# Varying a nanobody against a Paenibacillus Tyr recombinase domain-containing protein

The target is a Tyr recombinase domain-containing protein from Paenibacillus, possibly a single domain of it.

Target sequence: MSRITKDELVLFISDLEKYEDIALLLCTFLGITREELSTLTVNSVLKDDLFLYDRDKTRVFNYNDTSEHQLLRSLLARMNEEEIRNISRNMDERFVRLGELINMKNMTFDYIRASGKEAGTF

Starting nanobody, numbered sequentially along the chain: QVQLVESGGGLVQAGGSLRLSCAASGILSDNNEVAWYRQDPGKQRALVARIFSKGSTNYDDSVKGRFTISRDNAKNTVHLQMNSLKPEDTAVYYCNAFDYLEVEDYWGQGTQVTVSS

Predicted starting complex, target first:
């Protein structure tokens, strides 16, 4: 099974027109989990990092100097509370529809996250 | 790299119209989105309207139905048509372009819009 590369993801993102979808793809590629995504609020978005919560665990996601980290940082800073809460809303349906845009039958959360891991983002 | 210059601001009576223009020195279509922001004294810049490279638009709720963002790739320009202007639309308006690949944010110097009652 071939994985989507960083360069392919960025090209795909360039065609998208909703910050919620772009942020979902970037967060997933960068190793943020379903549970962490489901708890994002405007208060999670700090100047230089993200405060993430997964049930009884917390962590700080620090942005590094890579373009994918800096793009996510810039986009989250542009998003209002509703947009941030919508990042995780109906994500499995949205992955299916995003996959249809690039003729990818099996685009899923797990596929994008595994692609990010293979690219070395986490 | 892009330099942006705004024009078309000025003084107008409530109910009137203005058309703001943003001219770019570089290739504007290399930027994934172009937008108009406004700034009130002592506040951060706030989105007014945005147009993505594929043509989709977003508007702040306060301007929906009154303002229209458009782009002309042949002339390397973006416009904001502002209709049914209200005194609360008074602000400095800035053109912005954002390049996702380079993660670069470009800003013009702004143009004043003043709406009198």
């Amino acid at each position: 099974m071939s994985r989507i590369t960083k360069d392919e993801l960025v090209l795909f993102i360039s065609d998208l027109e909703k910050y919620e979808d772009i942020a979902l793809l970037l967060c997933t590629f960068l190793g943020i989990t379903r549970e962490e995504l489901s708890t994002l609020t405007v208060n999670s978005v700090l100047k230089d990092d993200l405060f993430l919560y997964d049930r009884d665990k917390t962590r700080v996601f620090n942005y590094n100097d890579t373009s994918e980290h800096q793009l996510l940082r810039s986009l989250l800073a542009r998003m209002n509370e509703e947009e941030i809460r919508n990042i995780s809303r109906n994500m499995d349906e949205r992955f299916v529809r995003l996959g249809e845009l690039i003729n990818m039958k099996n685009m899923t959360f797990d596929y994008i996250r595994a692609s990010g891991k293979e690219a070395g983002t986490f | 790299q892009v330099q942006l210059v705004e024009s078309g601001g000025g003084l107008v009576q409530a109910g009137g119209s203005l058309r703001l223009s943003c001219a770019a020195s570089g290739i504007l279509s290399d930027n994934n989105e172009v937008a108009w922001y406004r700034q009130d004294p002592g506040k951060q810049r706030a989105l007014v309207a945005r147009i993505f490279s594929k043509g989709s638009t977003n508007y702040d709720d306060s301007v929906k139905g009154r303002f229209t963002i458009s782009r002309d790739n042949a002339k390397n320009t973006v416009h904001l048509q502002m209709n049914s202007l209200k005194p609360e639309d008074t602000a400095v308006y800035y053109c912005n372009a954002f390049d996702y690949l380079e993660v670069e944010d470009y800003w013009g110097q702004g143009t004043q819009v003043t709406v009198s009652s």

Every structure and every change in binding described here is computed, not measured.

## 1. D105V

The D105V variant is predicted to bind about as strongly as the reference, which is the starting design. Asp105, in the binder's CDR3, forms a salt bridge with target Arg78, whereas valine only grazes that arginine. The ion pair therefore seems dispensable, perhaps because its attraction does little more than repay the cost of taking two charges out of water. The reference keeps Asp105.

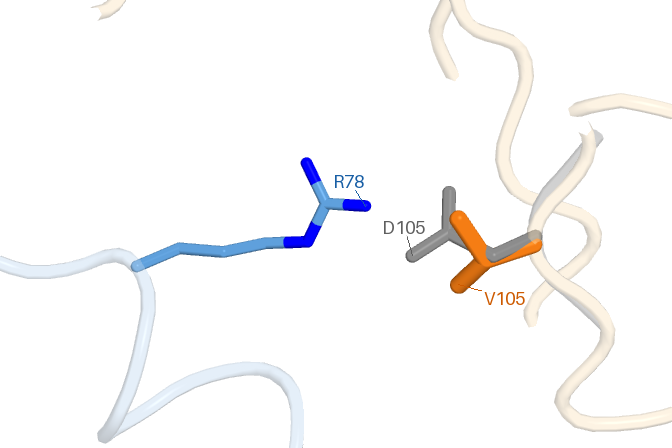
D105V beside target Arg78, with the old side chain gray, the new one orange and the target's residues blue. Dashes in these pictures mark polar contacts in a single prediction; the description keeps to bonds found in a majority of the models.

## 2. S56D

S56D leaves the binder's predicted hold on the target looser than that of the reference. Ser56 in CDR2 lies against target Glu17 and shares a backbone hydrogen bond with it. Aspartate still touches Glu17, but the hydrogen bond is gone and two carboxylates now sit close together. Their repulsion is the likely cost, and serine stays.

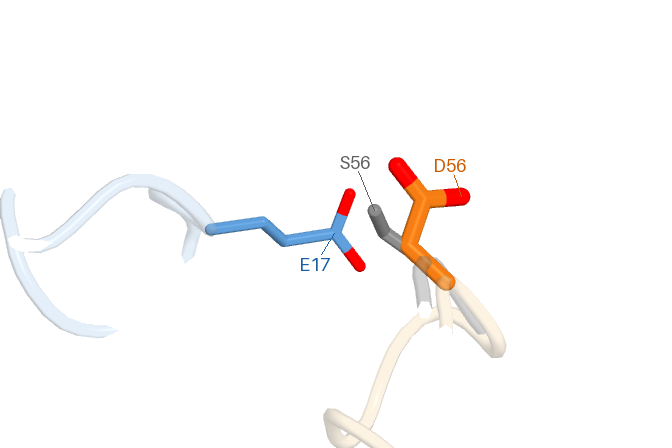
S56D with target Glu17.

## 3. R50V

Relative to the reference, R50V is predicted to bind much worse. The binder's Arg50, in CDR2, rests against target Tyr19 and hydrogen-bonds to it. Valine has neither the reach nor the polar tip to do both, which may explain why no reliable complex emerges for this variant. Arg50 is retained.

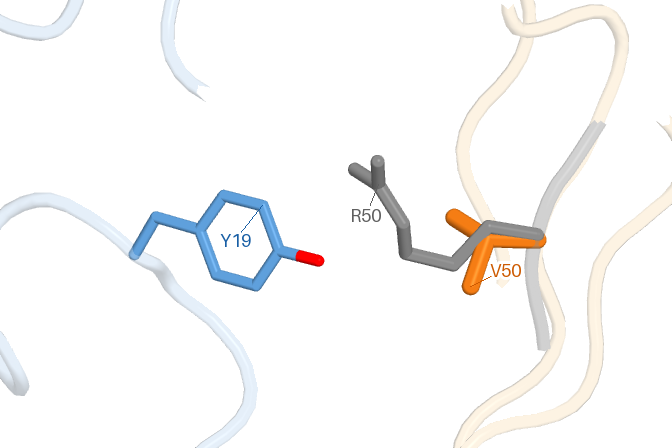
R50V laid onto the earlier design's pose, with target Tyr19.

## 4. S53G + D105R

The S53G + D105R change badly hurts predicted binding, and the binder can no longer be placed with confidence. Ser53 in CDR2 only brushes target Ser14, though glycine could make its loop more flexible. Arginine at binder position 105 would turn the salt bridge with target Arg78 into a meeting of positive charges. That repulsion is a plausible cause, but the two replacements are not tested separately. Neither is kept.

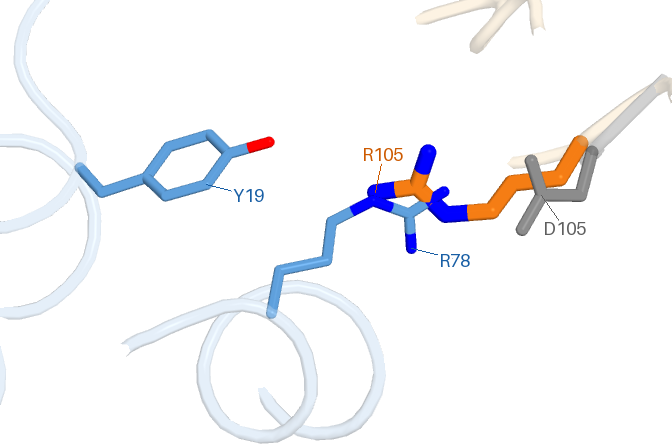
D105R laid onto the earlier design's pose, with target Tyr19 and Arg78.

## 5. R50N + Y100V

The R50N + Y100V variant is expected to bind far less strongly than the reference. Tyr100 in CDR3 sits against a hydrophobic patch formed by target Ile13, Ile22, Leu71 and Leu75, and valine could cover little of it. Asparagine, meanwhile, is much shorter than the arginine that reaches target Tyr19 from position 50. The variant has no convincing bound arrangement, and either replacement could be responsible. Both are dropped.

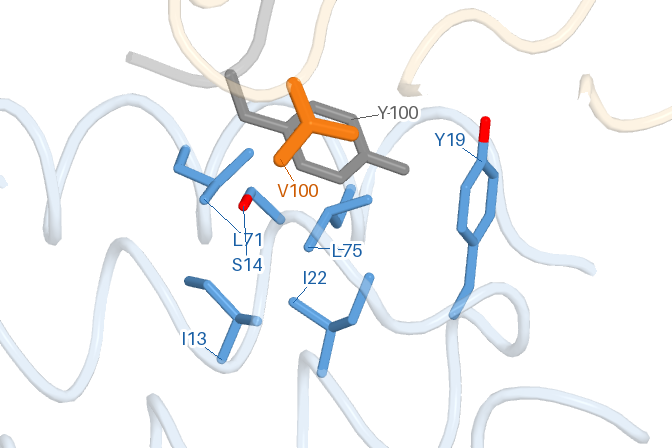
Y100V with target Ile13, Ser14, Tyr19, Ile22, Leu71 and Leu75.

## 6. D105Y

D105Y greatly loosens the modelled hold on the target, leaving no well-defined complex. Tyrosine gives up the binder's salt bridge to target Arg78, but so does valine, at no evident cost. The likelier difficulty is size, since a large ring may not fit where a short side chain does. Asp105 remains.

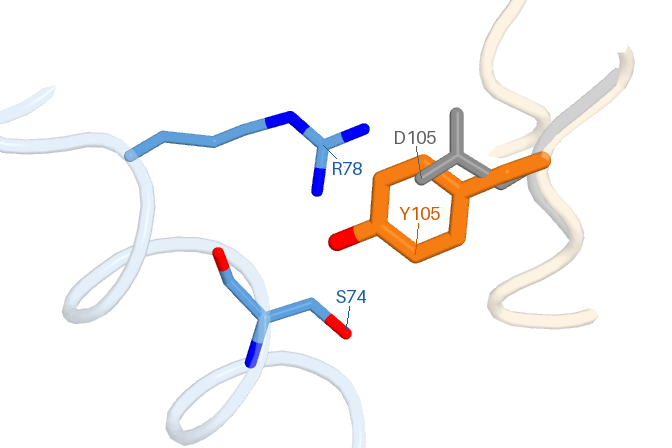
D105Y laid onto the earlier design's pose, with target Ser74 and Arg78.

## 7. F98Q

Compared with the reference, F98Q is predicted to bind much worse. Phe98 in CDR3 lies along one face of a target helix, touching Leu71, Ser74 and Arg78. Glutamine trades that flat, nonpolar surface for a flexible amide that needs hydrogen-bond partners. No dependable binding mode is found, which suggests that the ring's packing helps seat the binder. Phenylalanine stays.

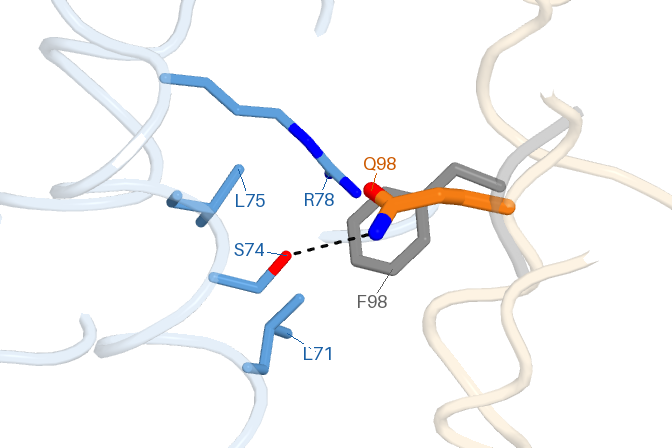
F98Q with target Leu71, Ser74, Leu75 and Arg78.

## 8. F52L

The F52L change is very damaging to predicted binding. Phe52 in CDR2 presses against target Glu17 and Tyr19, and with leucine the binder's position on the target becomes uncertain. Because leucine is also hydrophobic, the site appears to need something more specific, probably the breadth and flatness of an aromatic ring. The reference is unchanged.

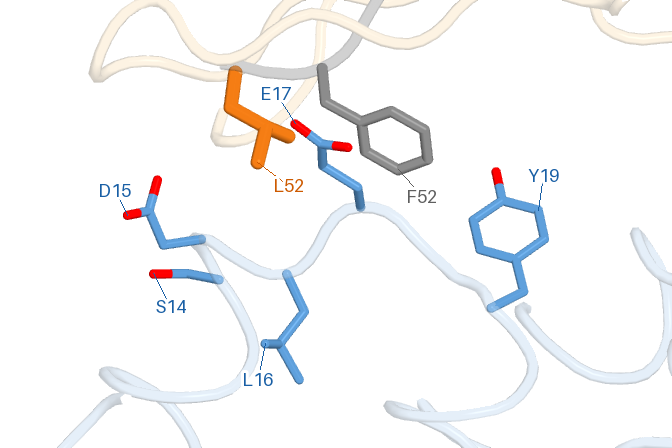
F52L with target Ser14, Asp15, Leu16, Glu17 and Tyr19.

## 9. F52L + S56R

The F52L + S56R variant is predicted to bind far more weakly than the reference, again without a reliable complex. Arginine at binder position 56 could in principle pair with target Glu17, which the serine contacts. It does not make up for losing the Phe52 ring, however, and since F52L is so costly alone, we learn little about S56R itself. Neither replacement is carried forward.

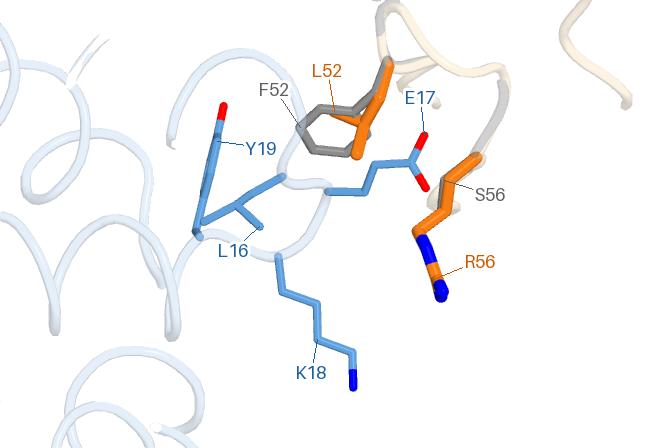
F52L + S56R laid onto the earlier design's pose, with target Leu16, Glu17, Lys18 and Tyr19.

## 10. E102G

E102G tightens the binder's predicted hold relative to the reference. Neither glutamate nor glycine at this CDR3 position touches the target consistently, so the contacts do not explain the gain. Glycine may let the loop turn more easily, or removing a negative charge may suit a target with acidic residues near the site. This variant becomes the reference.

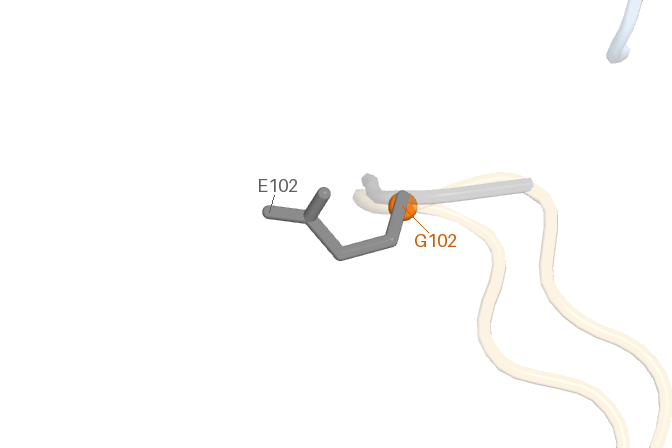
E102G, with no target residue close enough to be drawn.

## 11. D99K + L101P

Relative to the new reference, D99K + L101P is predicted to bind better. CDR3 position 99 has no lasting target contact as either aspartate or lysine. Next along the loop but one, Leu101 just reaches target Val10, whereas Pro101 nestles against both Val10 and Ser14.

The surrounding interface shifts too. The binder's Arg50 gains a hydrogen bond to the backbone of target Arg78, and Phe98 exchanges target Leu71 for Tyr19 and Leu75. Binder Tyr100 loses touch with Leu75, and Gly55 loses its backbone hydrogen bond to target Glu17. Proline may stiffen the loop in a useful shape, but the charge reversal at 99 could also contribute. Both replacements join E102G in the reference.

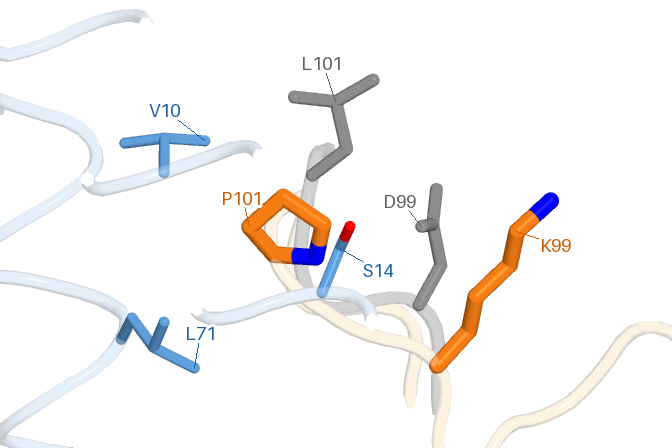
D99K + L101P with target Val10, Ser14 and Leu71.

## 12. F98D

The F98D change severely hurts predicted binding. The binder's Phe98 now contacts target Tyr19, Ser74, Leu75 and Arg78. Aspartate might seem a partner for that arginine, yet no trustworthy complex results. As with glutamine, the ring's packing is probably what is missed, and a carboxylate beside Leu75 would be costly to bury. Phe98 is kept.

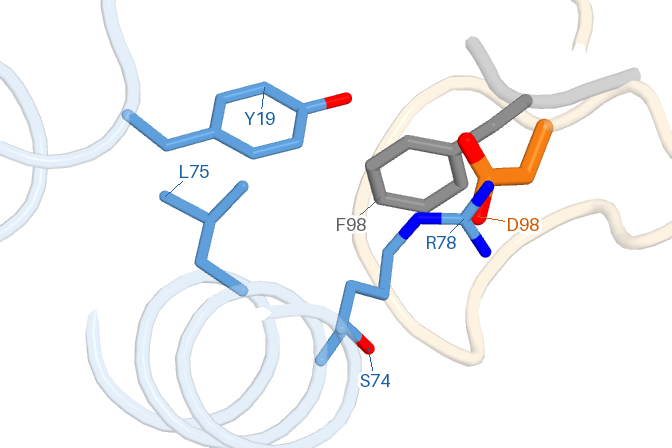
F98D laid onto the earlier design's pose, with target Tyr19, Ser74, Leu75 and Arg78.

## 13. Y100K

The Y100K variant is expected to bind much less strongly than the reference. Here the binder's Tyr100 fits among target Ile13, Ser14, Tyr19, Ile22 and Leu71 and hydrogen-bonds to the backbone of Leu16. Lysine preserves that hydrogen bond, but of the packing only the Ile22 contact survives. Elsewhere, binder Glu33 loses a salt bridge to target Arg78, and Arg50 loses both its bond to the Arg78 backbone and a salt bridge to target Glu83. Reaching Leu16 is apparently not enough without a ring to fill the space around it. Tyrosine stays.

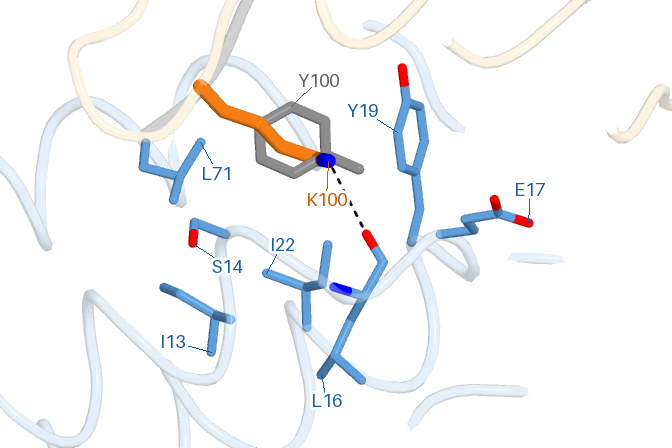
Y100K with target Ile13, Ser14, Leu16, Glu17, Tyr19, Ile22 and Leu71.

## 14. N31F

N31F leaves the predicted hold on the target tighter than that of the reference. Position 31, in CDR1, makes no consistent target contact before or after. The one new contact is elsewhere, between binder Val103 and target Ser74. Phenylalanine may influence how the loops settle, but the contacts give no direct explanation. N31F is carried into the reference.

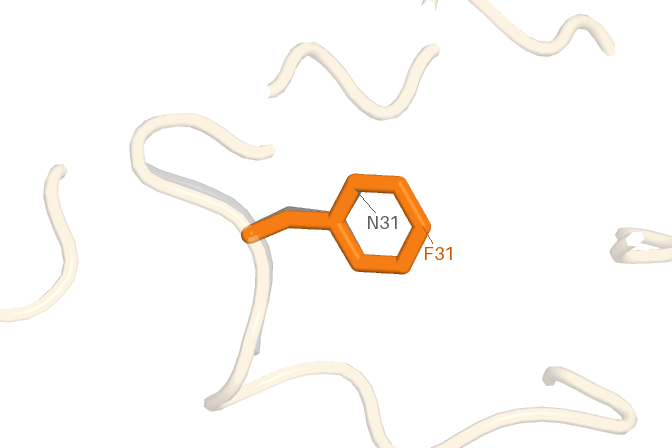
N31F, with no target residue close enough to be drawn.

## 15. E33Q + K54R

Against this reference, E33Q + K54R is predicted to bind much worse. In CDR1, glutamine keeps the packing and hydrogen bond that Glu33 makes with target Tyr19, but cannot form its salt bridge with Arg78. In CDR2, Lys54 touches target Glu17, shares a backbone hydrogen bond with it and also bonds to the backbone of Asp15. Arginine stays against Glu17 and gains a salt bridge to it, but loses both hydrogen bonds.

Binder Phe52 also comes off target Tyr19, while Arg50 and Ser53 lose their backbone hydrogen bonds with target Arg78 and Glu17, respectively. Two chemically conservative replacements thus seem to unsettle a closely fitted network, although their shares of the loss are unknown. Both are discarded.

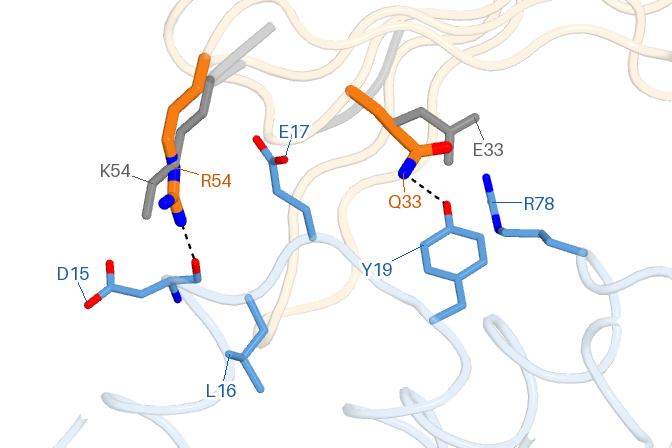
E33Q + K54R with target Asp15, Leu16, Glu17, Tyr19 and Arg78.

## 16. Y100R

The Y100R change sharply weakens predicted binding. Arginine keeps only the contact with target Ser14, giving up tyrosine's hydrophobic packing and its hydrogen bond to the Leu16 backbone. Binder Glu33 no longer lies against target Tyr19, and Lys54 and Ser56 lose hydrogen bonds to target Asp15 and Glu17. As with lysine, a long, charged side chain seems a poor match for this largely nonpolar site. Tyr100 remains.

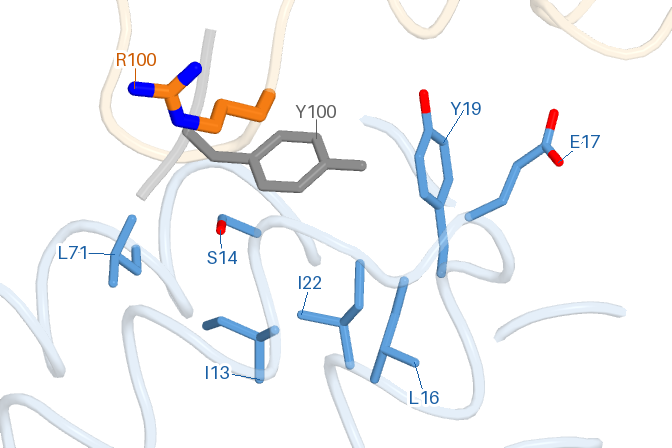
Y100R with target Ile13, Ser14, Leu16, Glu17, Tyr19, Ile22 and Leu71.

## 17. N32G

The N32G variant is predicted to bind less strongly than the reference. Asn32 in CDR1 hydrogen-bonds to the backbone of target Ser14, whereas glycine makes no regular contact. The binder's Tyr100 also loses its packing against target Ile13, Ser14 and Leu71, so the asparagine may help keep that ring seated. Asn32 is retained.

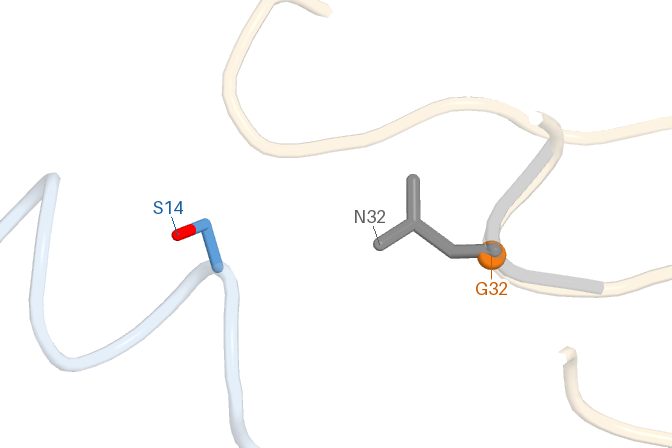
N32G with target Ser14.

## 18. F98G

F98G leaves the modelled hold far looser than that of the reference, with no credible placement of the binder. Glycine removes the whole side chain that lies against target Tyr19, Ser74, Leu75 and Arg78. It adds no polar group, so the feature it shares with the glutamine and aspartate variants is the missing ring, which is probably the main cost in each. Phe98 stays.

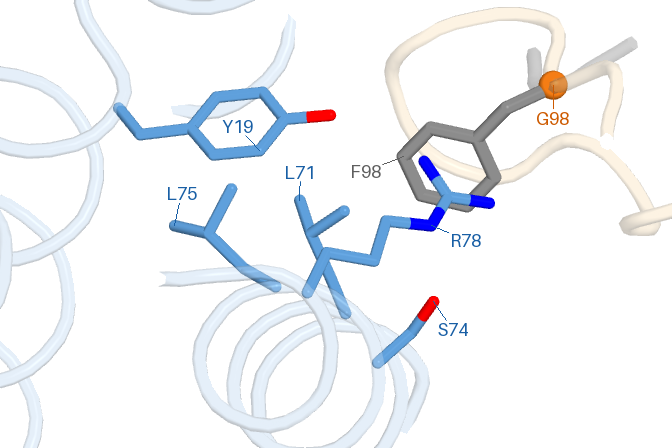
F98G with target Tyr19, Leu71, Ser74, Leu75 and Arg78.

## 19. R50H

Relative to the reference, R50H is predicted to bind much worse. The binder's Arg50 lies on target Tyr19, hydrogen-bonds to the Arg78 backbone and forms a salt bridge with Glu83, despite the nearby positive charge of Arg78. Histidine keeps only the Tyr19 packing, and binder Val103 loses its contact with target Ser74. Together with the valine result, this suggests that the position needs arginine's length and charged, hydrogen-bonding tip. The reference stands.

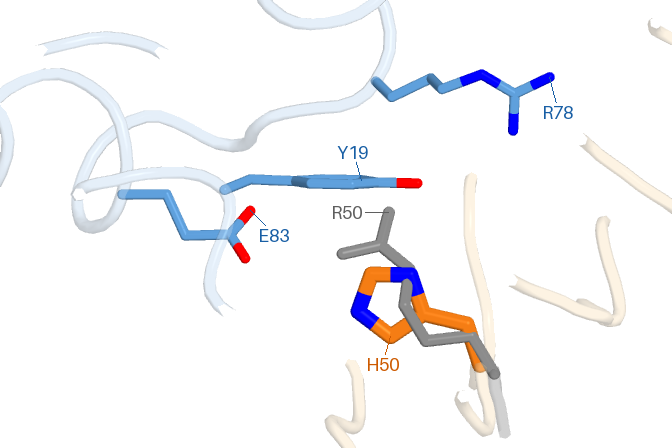
R50H with target Tyr19, Arg78 and Glu83.

## The resulting design

The best design is the reference established by variant 14, carrying N31F + D99K + L101P + E102G. It is predicted to bind far better than the starting nanobody, and its interface is modelled with confidence.

Final sequence: QVQLVESGGGLVQAGGSLRLSCAASGILSDFNEVAWYRQDPGKQRALVARIFSKGSTNYDDSVKGRFTISRDNAKNTVHLQMNSLKPEDTAVYYCNAFKYPGVEDYWGQGTQVTVSS

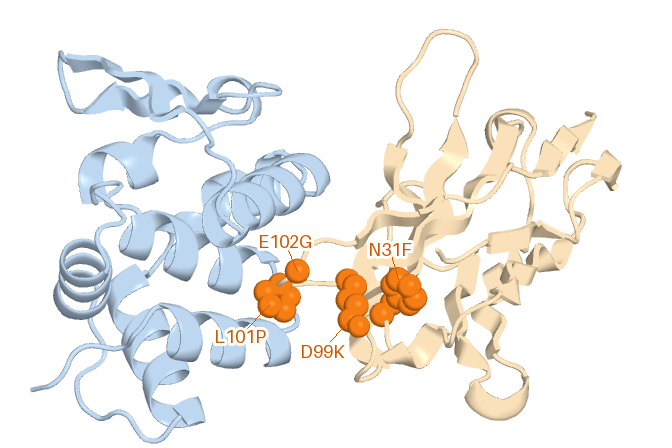
The whole final complex, with the target pale blue, the binder pale orange and the side chains that differ from the start as orange spheres.

## What this target wants from a binder

The predictions favor three aromatic side chains on the binder, gathered around target Tyr19. Phe52 also covers target Glu17, Phe98 lies against the helix bearing Ser74, Leu75 and Arg78, and Tyr100 fills the space by Ile13, Ile22 and Leu71 while bonding to the Leu16 backbone.

Around these rings, the models favor polar side chains of the right reach. The binder needs Arg50 to span target Tyr19, Arg78 and Glu83, and benefits from Asn32 at the Ser14 backbone. Glu33, facing target Tyr19 and Arg78, and Lys54, beside Asp15 and Glu17, are best kept, though they are tested only together. At binder position 105, a short side chain seems to matter more than the salt bridge.

The predicted gains come from loop positions that start with little or no target contact: Phe31, Gly102, and Lys99 with Pro101. Of these, only the proline sits against the target, at Val10 and Ser14. The predictions argue against leucine at binder position 52, polar or missing side chains at 98, positive charge at 100, shorter side chains at 50, a bulky ring at 105, and an acid at 56 next to target Glu17.